The target was phosphoribosylpyrophosphate synthetase from Bacteroidota.

Target sequence: MNNYDTLSEAINDLQANGYTYDFNLKPKCLECASLKLELNPEDFEVDETFRFEGMSSTDDNSILYAISSKNGIKGLLVDAYGVYAENISEAMRKKLR

Starting minibinder: SIMAELRRMEAAKIRQLQQLIKEYNSQAAKGGGNPFSLSLIQRQINMVQPKIKAVREEIAANQ

This is the structural model for those sequences.
Amino acid sequence: MNNYDTLSEAINDLQANGYTYDFNLKPKCLECASLKLELNPEDFEVDETFRFEGMSSTDDNSILYAISSKNGIKGLLVDAYGVYAENISEAMRKKLR
Amino acid sequence: SIMAELRRMEAAKIRQLQQLIKEYNSQAAKGGGNPFSLSLIQRQINMVQPKIKAVREEIAANQ
Repeated sequence: MNNYDTLSEAINDLQANGYTYDFNLKPKCLECASLKLELNPEDFEVDETFRFEGMSSTDDNSILYAISSKNGIKGLLVDAYGVYAENISEAMRKKLR
Repeated sequence: SIMAELRRMEAAKIRQLQQLIKEYNSQAAKGGGNPFSLSLIQRQINMVQPKIKAVREEIAANQ
């Protein structure tokens, strides 16, 4: 499992390894706007999770999820310090632990 | 206290925004940049900025 020093290094490497779609987090699903597709919690798996702690504090984390759908769609979700955490369903929260 | 928590949240989000901008600039400086990476980073910047404004408004409301 690779460790990356920065978010951009991780994005670049994961894209080169087939994670070519950009996911957006919605309360009950993931959205891929380019494919006009929504993935419910049962439609995807988190293959890897990468955490990037802030430069000066333990409180500012960015989380990068490498995600695969059951249909074989691979993409990335960047969660900038829980921006969506208060608005997401329990099923989504469990899936994105 | 509530005020201490809100100021911690504000500081954390400001640091996160600063890191995202640094990473955006680093990626963009590579000849031509990677559009996929730039788009992902830009979207996170766009999400964090209004959250900072919202936390600052809460701080003002709880002075």

Every structure and every effect on binding described here was predicted by a model, and none was measured.

## Q27F and F36Y

The first mutant, Q27F with F36Y, came out behind the starting design in the prediction. The binder's Gln27 had hydrogen-bonded to target Asn12, while Phe36 nestled among target residues including Ile11, Tyr21 and Leu76. The mutant could not be placed reliably, so its contacts offered no explanation.

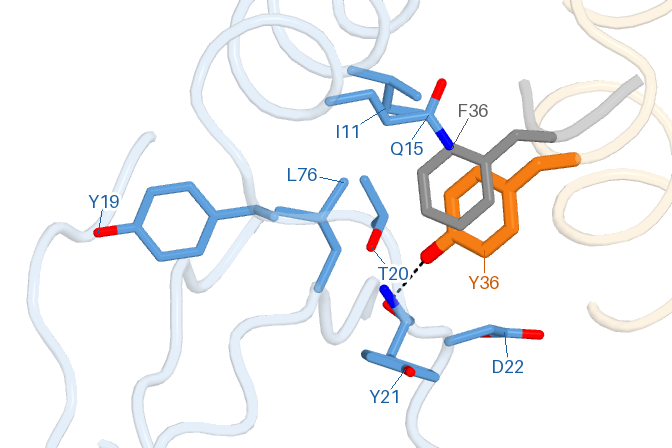
F36Y near target Ile11, Tyr21 and Leu76, with the old side chain gray, the new one orange and target residues blue. Each close-up shows one of several predicted models, with close polar atoms joined by dashes; some don't hold up in repeat predictions, and the text doesn't count them.

## Q44F

Q44F was favored by the calculation and became the current lead. On the binder's second helix, glutamine had hydrogen-bonded to the backbone of target Val78 and Ala80. Phenylalanine still touched both and, as the binder shifted, also reached Leu7, Ser62, Ile63 and Asp79. Covering this partly nonpolar patch probably outweighed the lost hydrogen bonds.

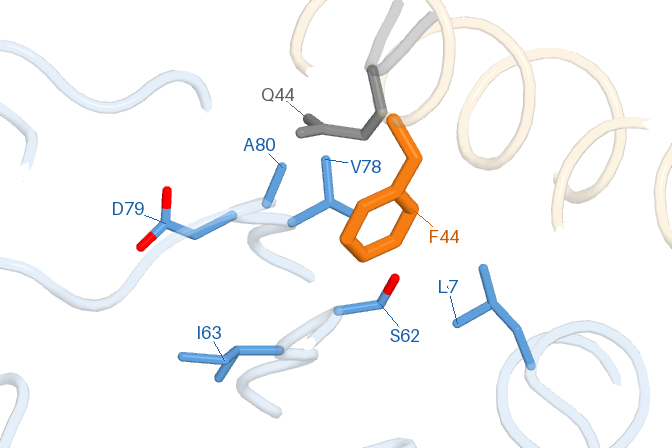
Q44F among target Leu7, Ile63, Val78 and Ala80.

## R43K

With R43K, computed binding went up, and the mutation was kept. Lysine preserved arginine's salt bridge to target Asp22 and its hydrogen bonds to Asn24 and the Phe23 backbone. It also lay against Asp22, and binder Glu23 gained a hydrogen bond to target Ser8. The slimmer cation may have fitted more comfortably.

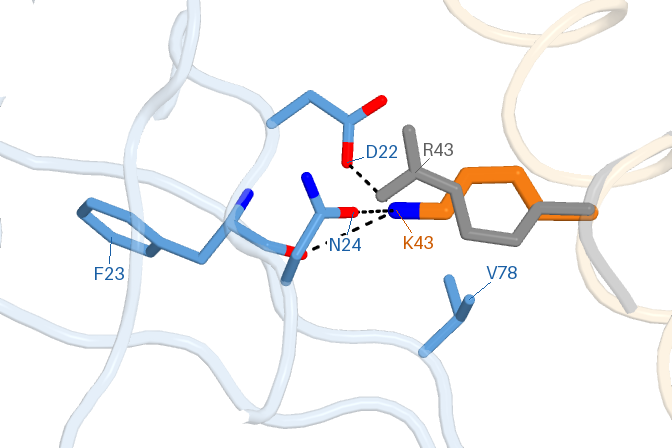
R43K beside target Asp22, Phe23 and Asn24.

## A12K and N34I

Pairing A12K with N34I put the mutant far behind the current lead in the prediction. Binder position 12 traded contact with target Asp60 for Met55. In the binder's loop, Asn34 had hydrogen-bonded to target Asn12 and Gln15, which isoleucine only grazed. Losing those bonds was a plausible cost, though neither mutation was tested alone.

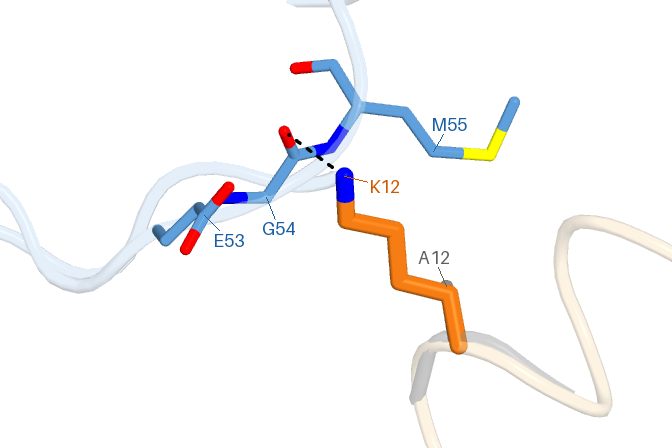
A12K near target Glu53, Gly54 and Met55, with the old binder overlaid on the new pose.

## F36R and S37G

F36R plus S37G was expected to reduce affinity sharply. Arginine gave up the ring's contacts with target Ile11, Tyr21 and Leu76, and glycine lost serine's hydrogen bond to target Asn12. A charge likely suited that greasy surface poorly, and glycine may also have loosened the helix.

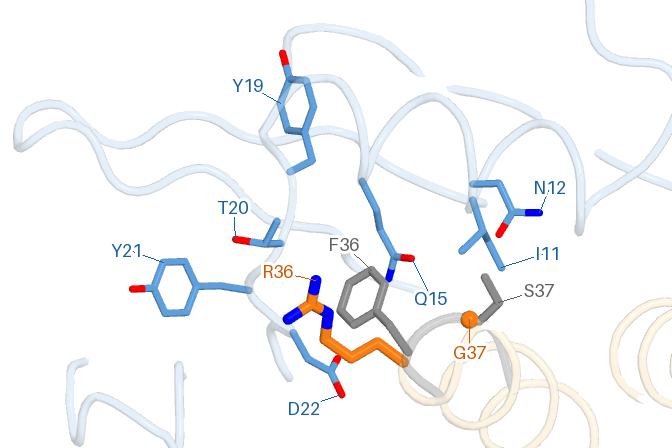
F36R and S37G facing target Ile11, Asn12, Gln15 and Tyr21.

## K13Q and L40Y

The mutant carrying K13Q and L40Y was strongly disfavored by the calculation. Binder Lys13 had bonded to the backbone of target Asp59, and Leu40 had rested against target Ile11, Asp22, Leu76 and Val78. Tyrosine may have been too bulky there, but no dependable binding arrangement emerged to check this.

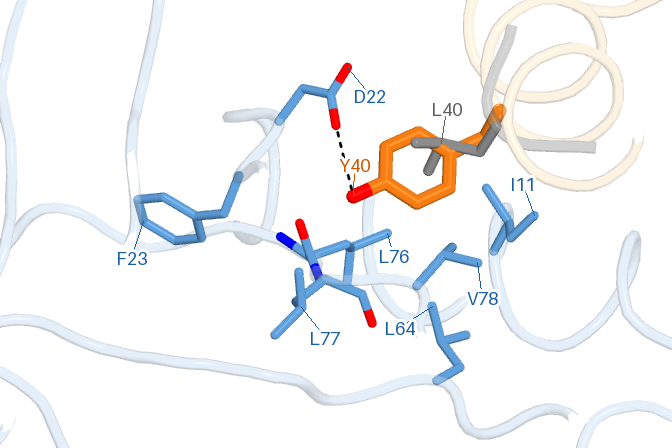
L40Y among target Ile11, Asp22, Leu76 and Val78.

## A12N and K43Y

A12N together with K43Y sent computed binding steeply down. Binder Ala12 had touched target Asp60, while Lys43 had supplied the charge opposite target Asp22. Tyrosine could not replace that salt bridge, a possible cause, although the mutant's position on the target remained uncertain.

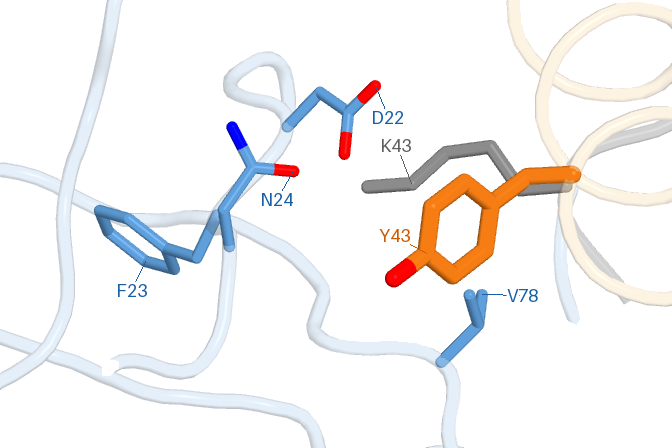
K43Y beside target Asp22, Phe23 and Asn24, with the mutant overlaid on the earlier pose.

## R15Y and N34F

R15Y and N34F jointly came out far behind in the prediction, which left the binder's placement unresolved. Binder Arg15 had leaned on target Met55. Like isoleucine before it, phenylalanine at position 34 lacked the amide that had bonded to target Asn12 and Gln15, suggesting that the loop needed a polar group.

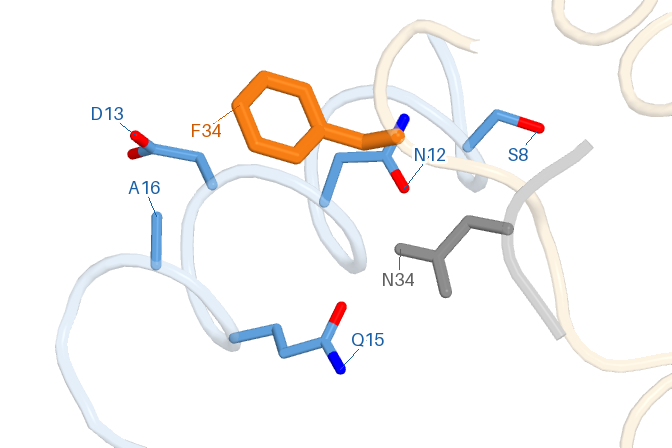
N34F near target Asn12 and Gln15, with the mutant superimposed on the earlier pose.

## L40Q and K43D

Combining L40Q and K43D was expected to reduce affinity greatly. No trustworthy complex resulted, but chemistry suggested two problems. Glutamine put a polar group where leucine had met target Ile11, Leu76 and Val78, and aspartate put a negative charge where lysine had paired with target Asp22.

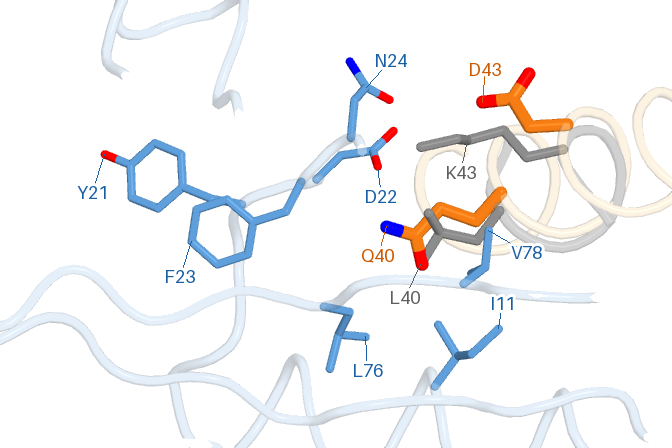
L40Q and K43D near target Ile11, Asp22 and Val78, with the mutant overlaid on the earlier pose.

## A12S

A12S left computed binding about level and was not kept. Alanine's contact with target Asp60 disappeared, and serine found no lasting partner, so that contact probably mattered little.

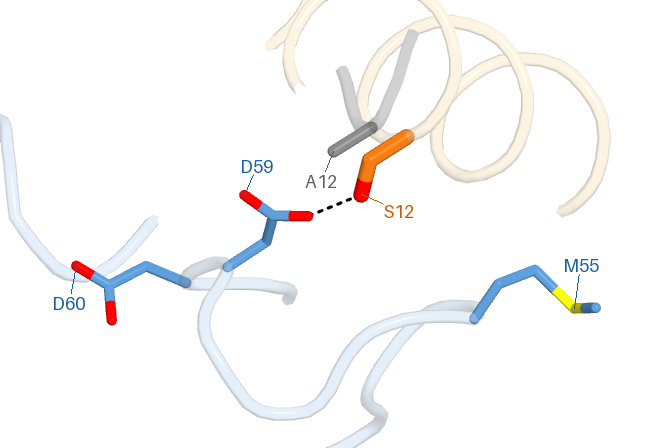
A12S near target Met55, Asp59 and Asp60.

## Q19R and F44L

Q19R with F44L came out ahead in the prediction, and both joined the current lead. On the binder's first helix, Gln19 had lacked a regular partner, whereas arginine formed a salt bridge with target Asp60 and bonded to its backbone. Binder Leu44 lost the ring's contacts with target Leu7 and Ile63 but covered Ser62, Val78, Asp79 and Ala80. The gain could have come from the charge pair, leucine's fit or both.

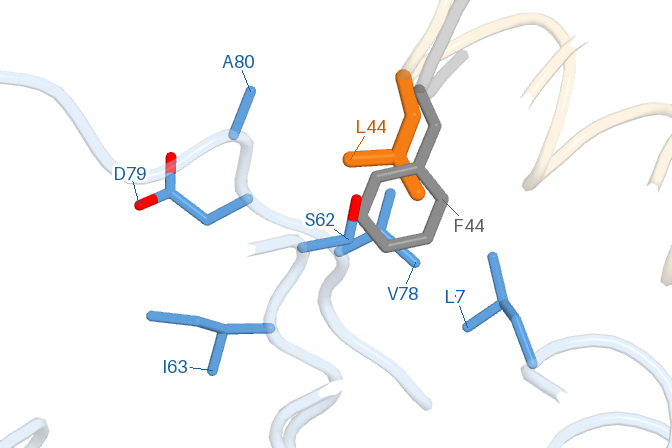
F44L among target Ser62, Val78, Asp79 and Ala80.

## Q16H and S37T

Adding Q16H and S37T was expected to enhance affinity, making this mutant the current lead. Histidine kept glutamine's hydrogen bond to target Ser62 and, while losing the one to the Asn61 backbone, lay against Asp60, Asn61 and Ala80. Threonine retained serine's bond to target Asn12 and added contact with Ser8. Binder Lys13 and Arg15 also gained salt bridges to target Asp60 and Asp59, respectively. Either mutation may have helped by filling space while keeping a hydrogen bond.

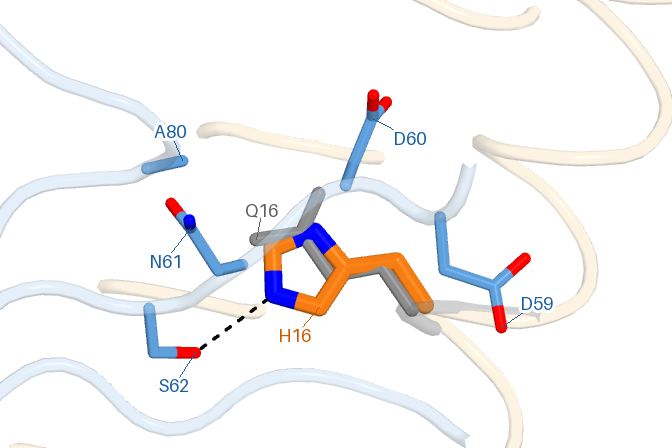
Q16H beside target Asp60, Asn61, Ser62 and Ala80.

## R19Y

R19Y roughly tied with the current lead in the prediction, so arginine stayed. By now arginine touched target Gly54 and bonded to the Asp60 backbone, without its earlier salt bridge. Tyrosine instead bonded to the backbone of target Leu7 and contacted Leu7, Phe52 and Gly54, while binder Arg15 lost its salt bridge. The gains and losses apparently balanced.

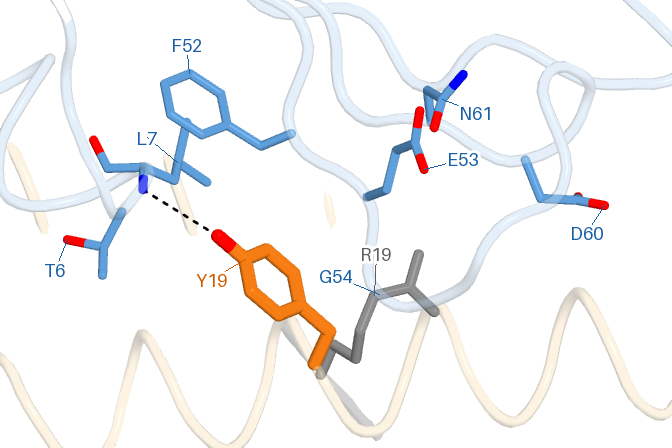
R19Y among target Leu7, Phe52, Gly54 and Asp60.

## T37Y

On its own, T37Y was heavily disfavored by the calculation. Tyrosine still touched target Ser8 and Ile11 but lost the hydrogen bond to Asn12, and the salt bridges from binder Lys13 and Arg15 vanished. Serine and threonine had both made that bond, so the site seemed to prefer a hydroxyl held close to the helix.

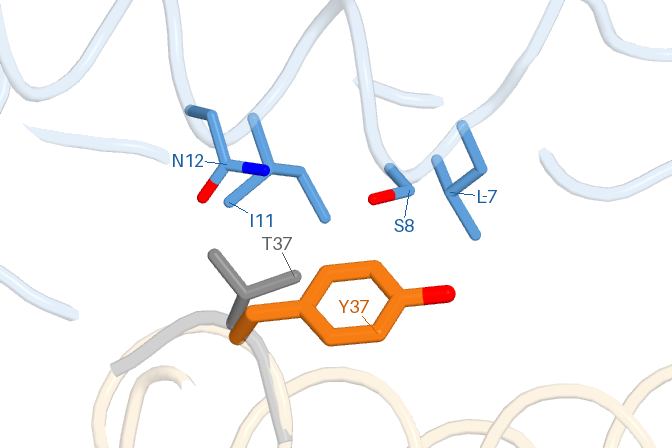
T37Y facing target Ser8, Ile11 and Asn12.

## R15G and I41R

With R15G and I41R, computed binding went down a long way. Binder Arg41 engaged target Leu7 and Ser8, which isoleucine had only brushed, but binder Glu23 lost its hydrogen bonds to Ser8. Glycine removed the salt bridge to target Asp59. The new contacts may have displaced better ones, or glycine may have destabilized the first helix.

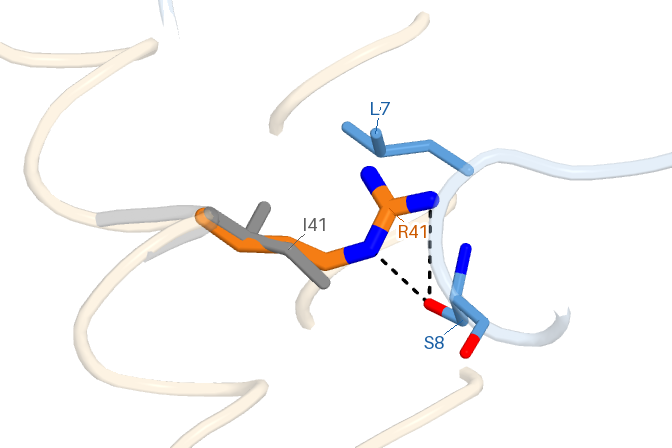
I41R beside target Leu7 and Ser8.

## R15S and L44S

The R15S and L44S mutant came out behind in the prediction. Binder Ser15 could not maintain the salt bridge to target Asp59, and Ser44 scarcely reached target Val78 and Ala80, which leucine had covered. This fitted a preference for nonpolar bulk at position 44, although the two effects could not be separated.

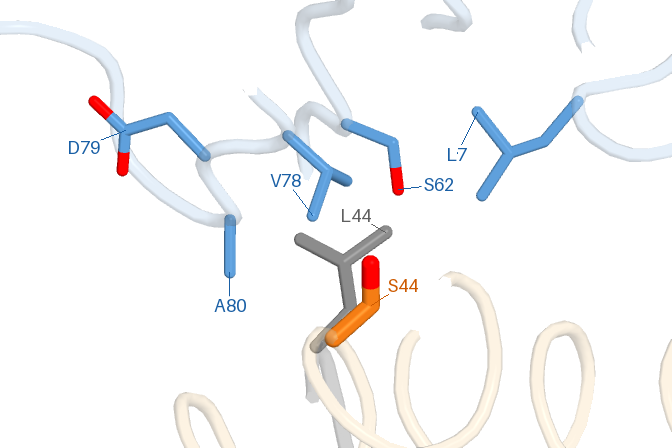
L44S near target Val78, Asp79 and Ala80.

## What this target wants

The best design carried Q16H, Q19R, S37T, R43K and Q44L, the last by way of phenylalanine, and it came out far ahead of the start in the prediction.

Final sequence: SIMAELRRMEAAKIRHLQRLIKEYNSQAAKGGGNPFTLSLIQKLINMVQPKIKAVREEIAANQ

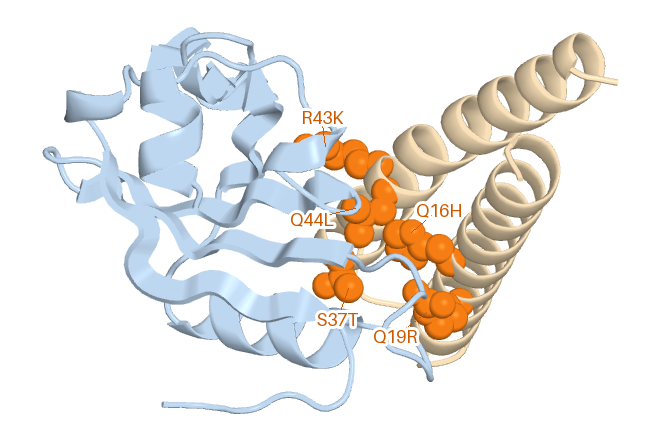
The final complex, with the target pale blue, the binder pale orange and side chains that differ from the start as orange spheres.

The predictions favored a nonpolar face on the binder's second helix, with Phe36, Leu40, Leu44 and Met47 covering target Ile11, Tyr21, Leu76, Val78 and Ala80. Around it, they favored well-matched polar binder residues: Lys43 opposite target Asp22, the Asn34 amide for target Asn12 and Gln15, and a small hydroxyl side chain at position 37.

On the first helix, the favored design set Lys13, Arg15 and Arg19 against the target's acidic Asp59 and Asp60 loop, His16 beside target Ser62, and Glu23 along target Thr6 to Ser8. Binder position 19 also accepted tyrosine, and position 12 accepted serine.

The calculation disfavored tyrosine at binder position 37. With less certainty, because the mutations came in pairs, it also argued against more polar residues at 36, 40 and 44, nonpolar ones at 34, and removing the positive charge at 15 or 43.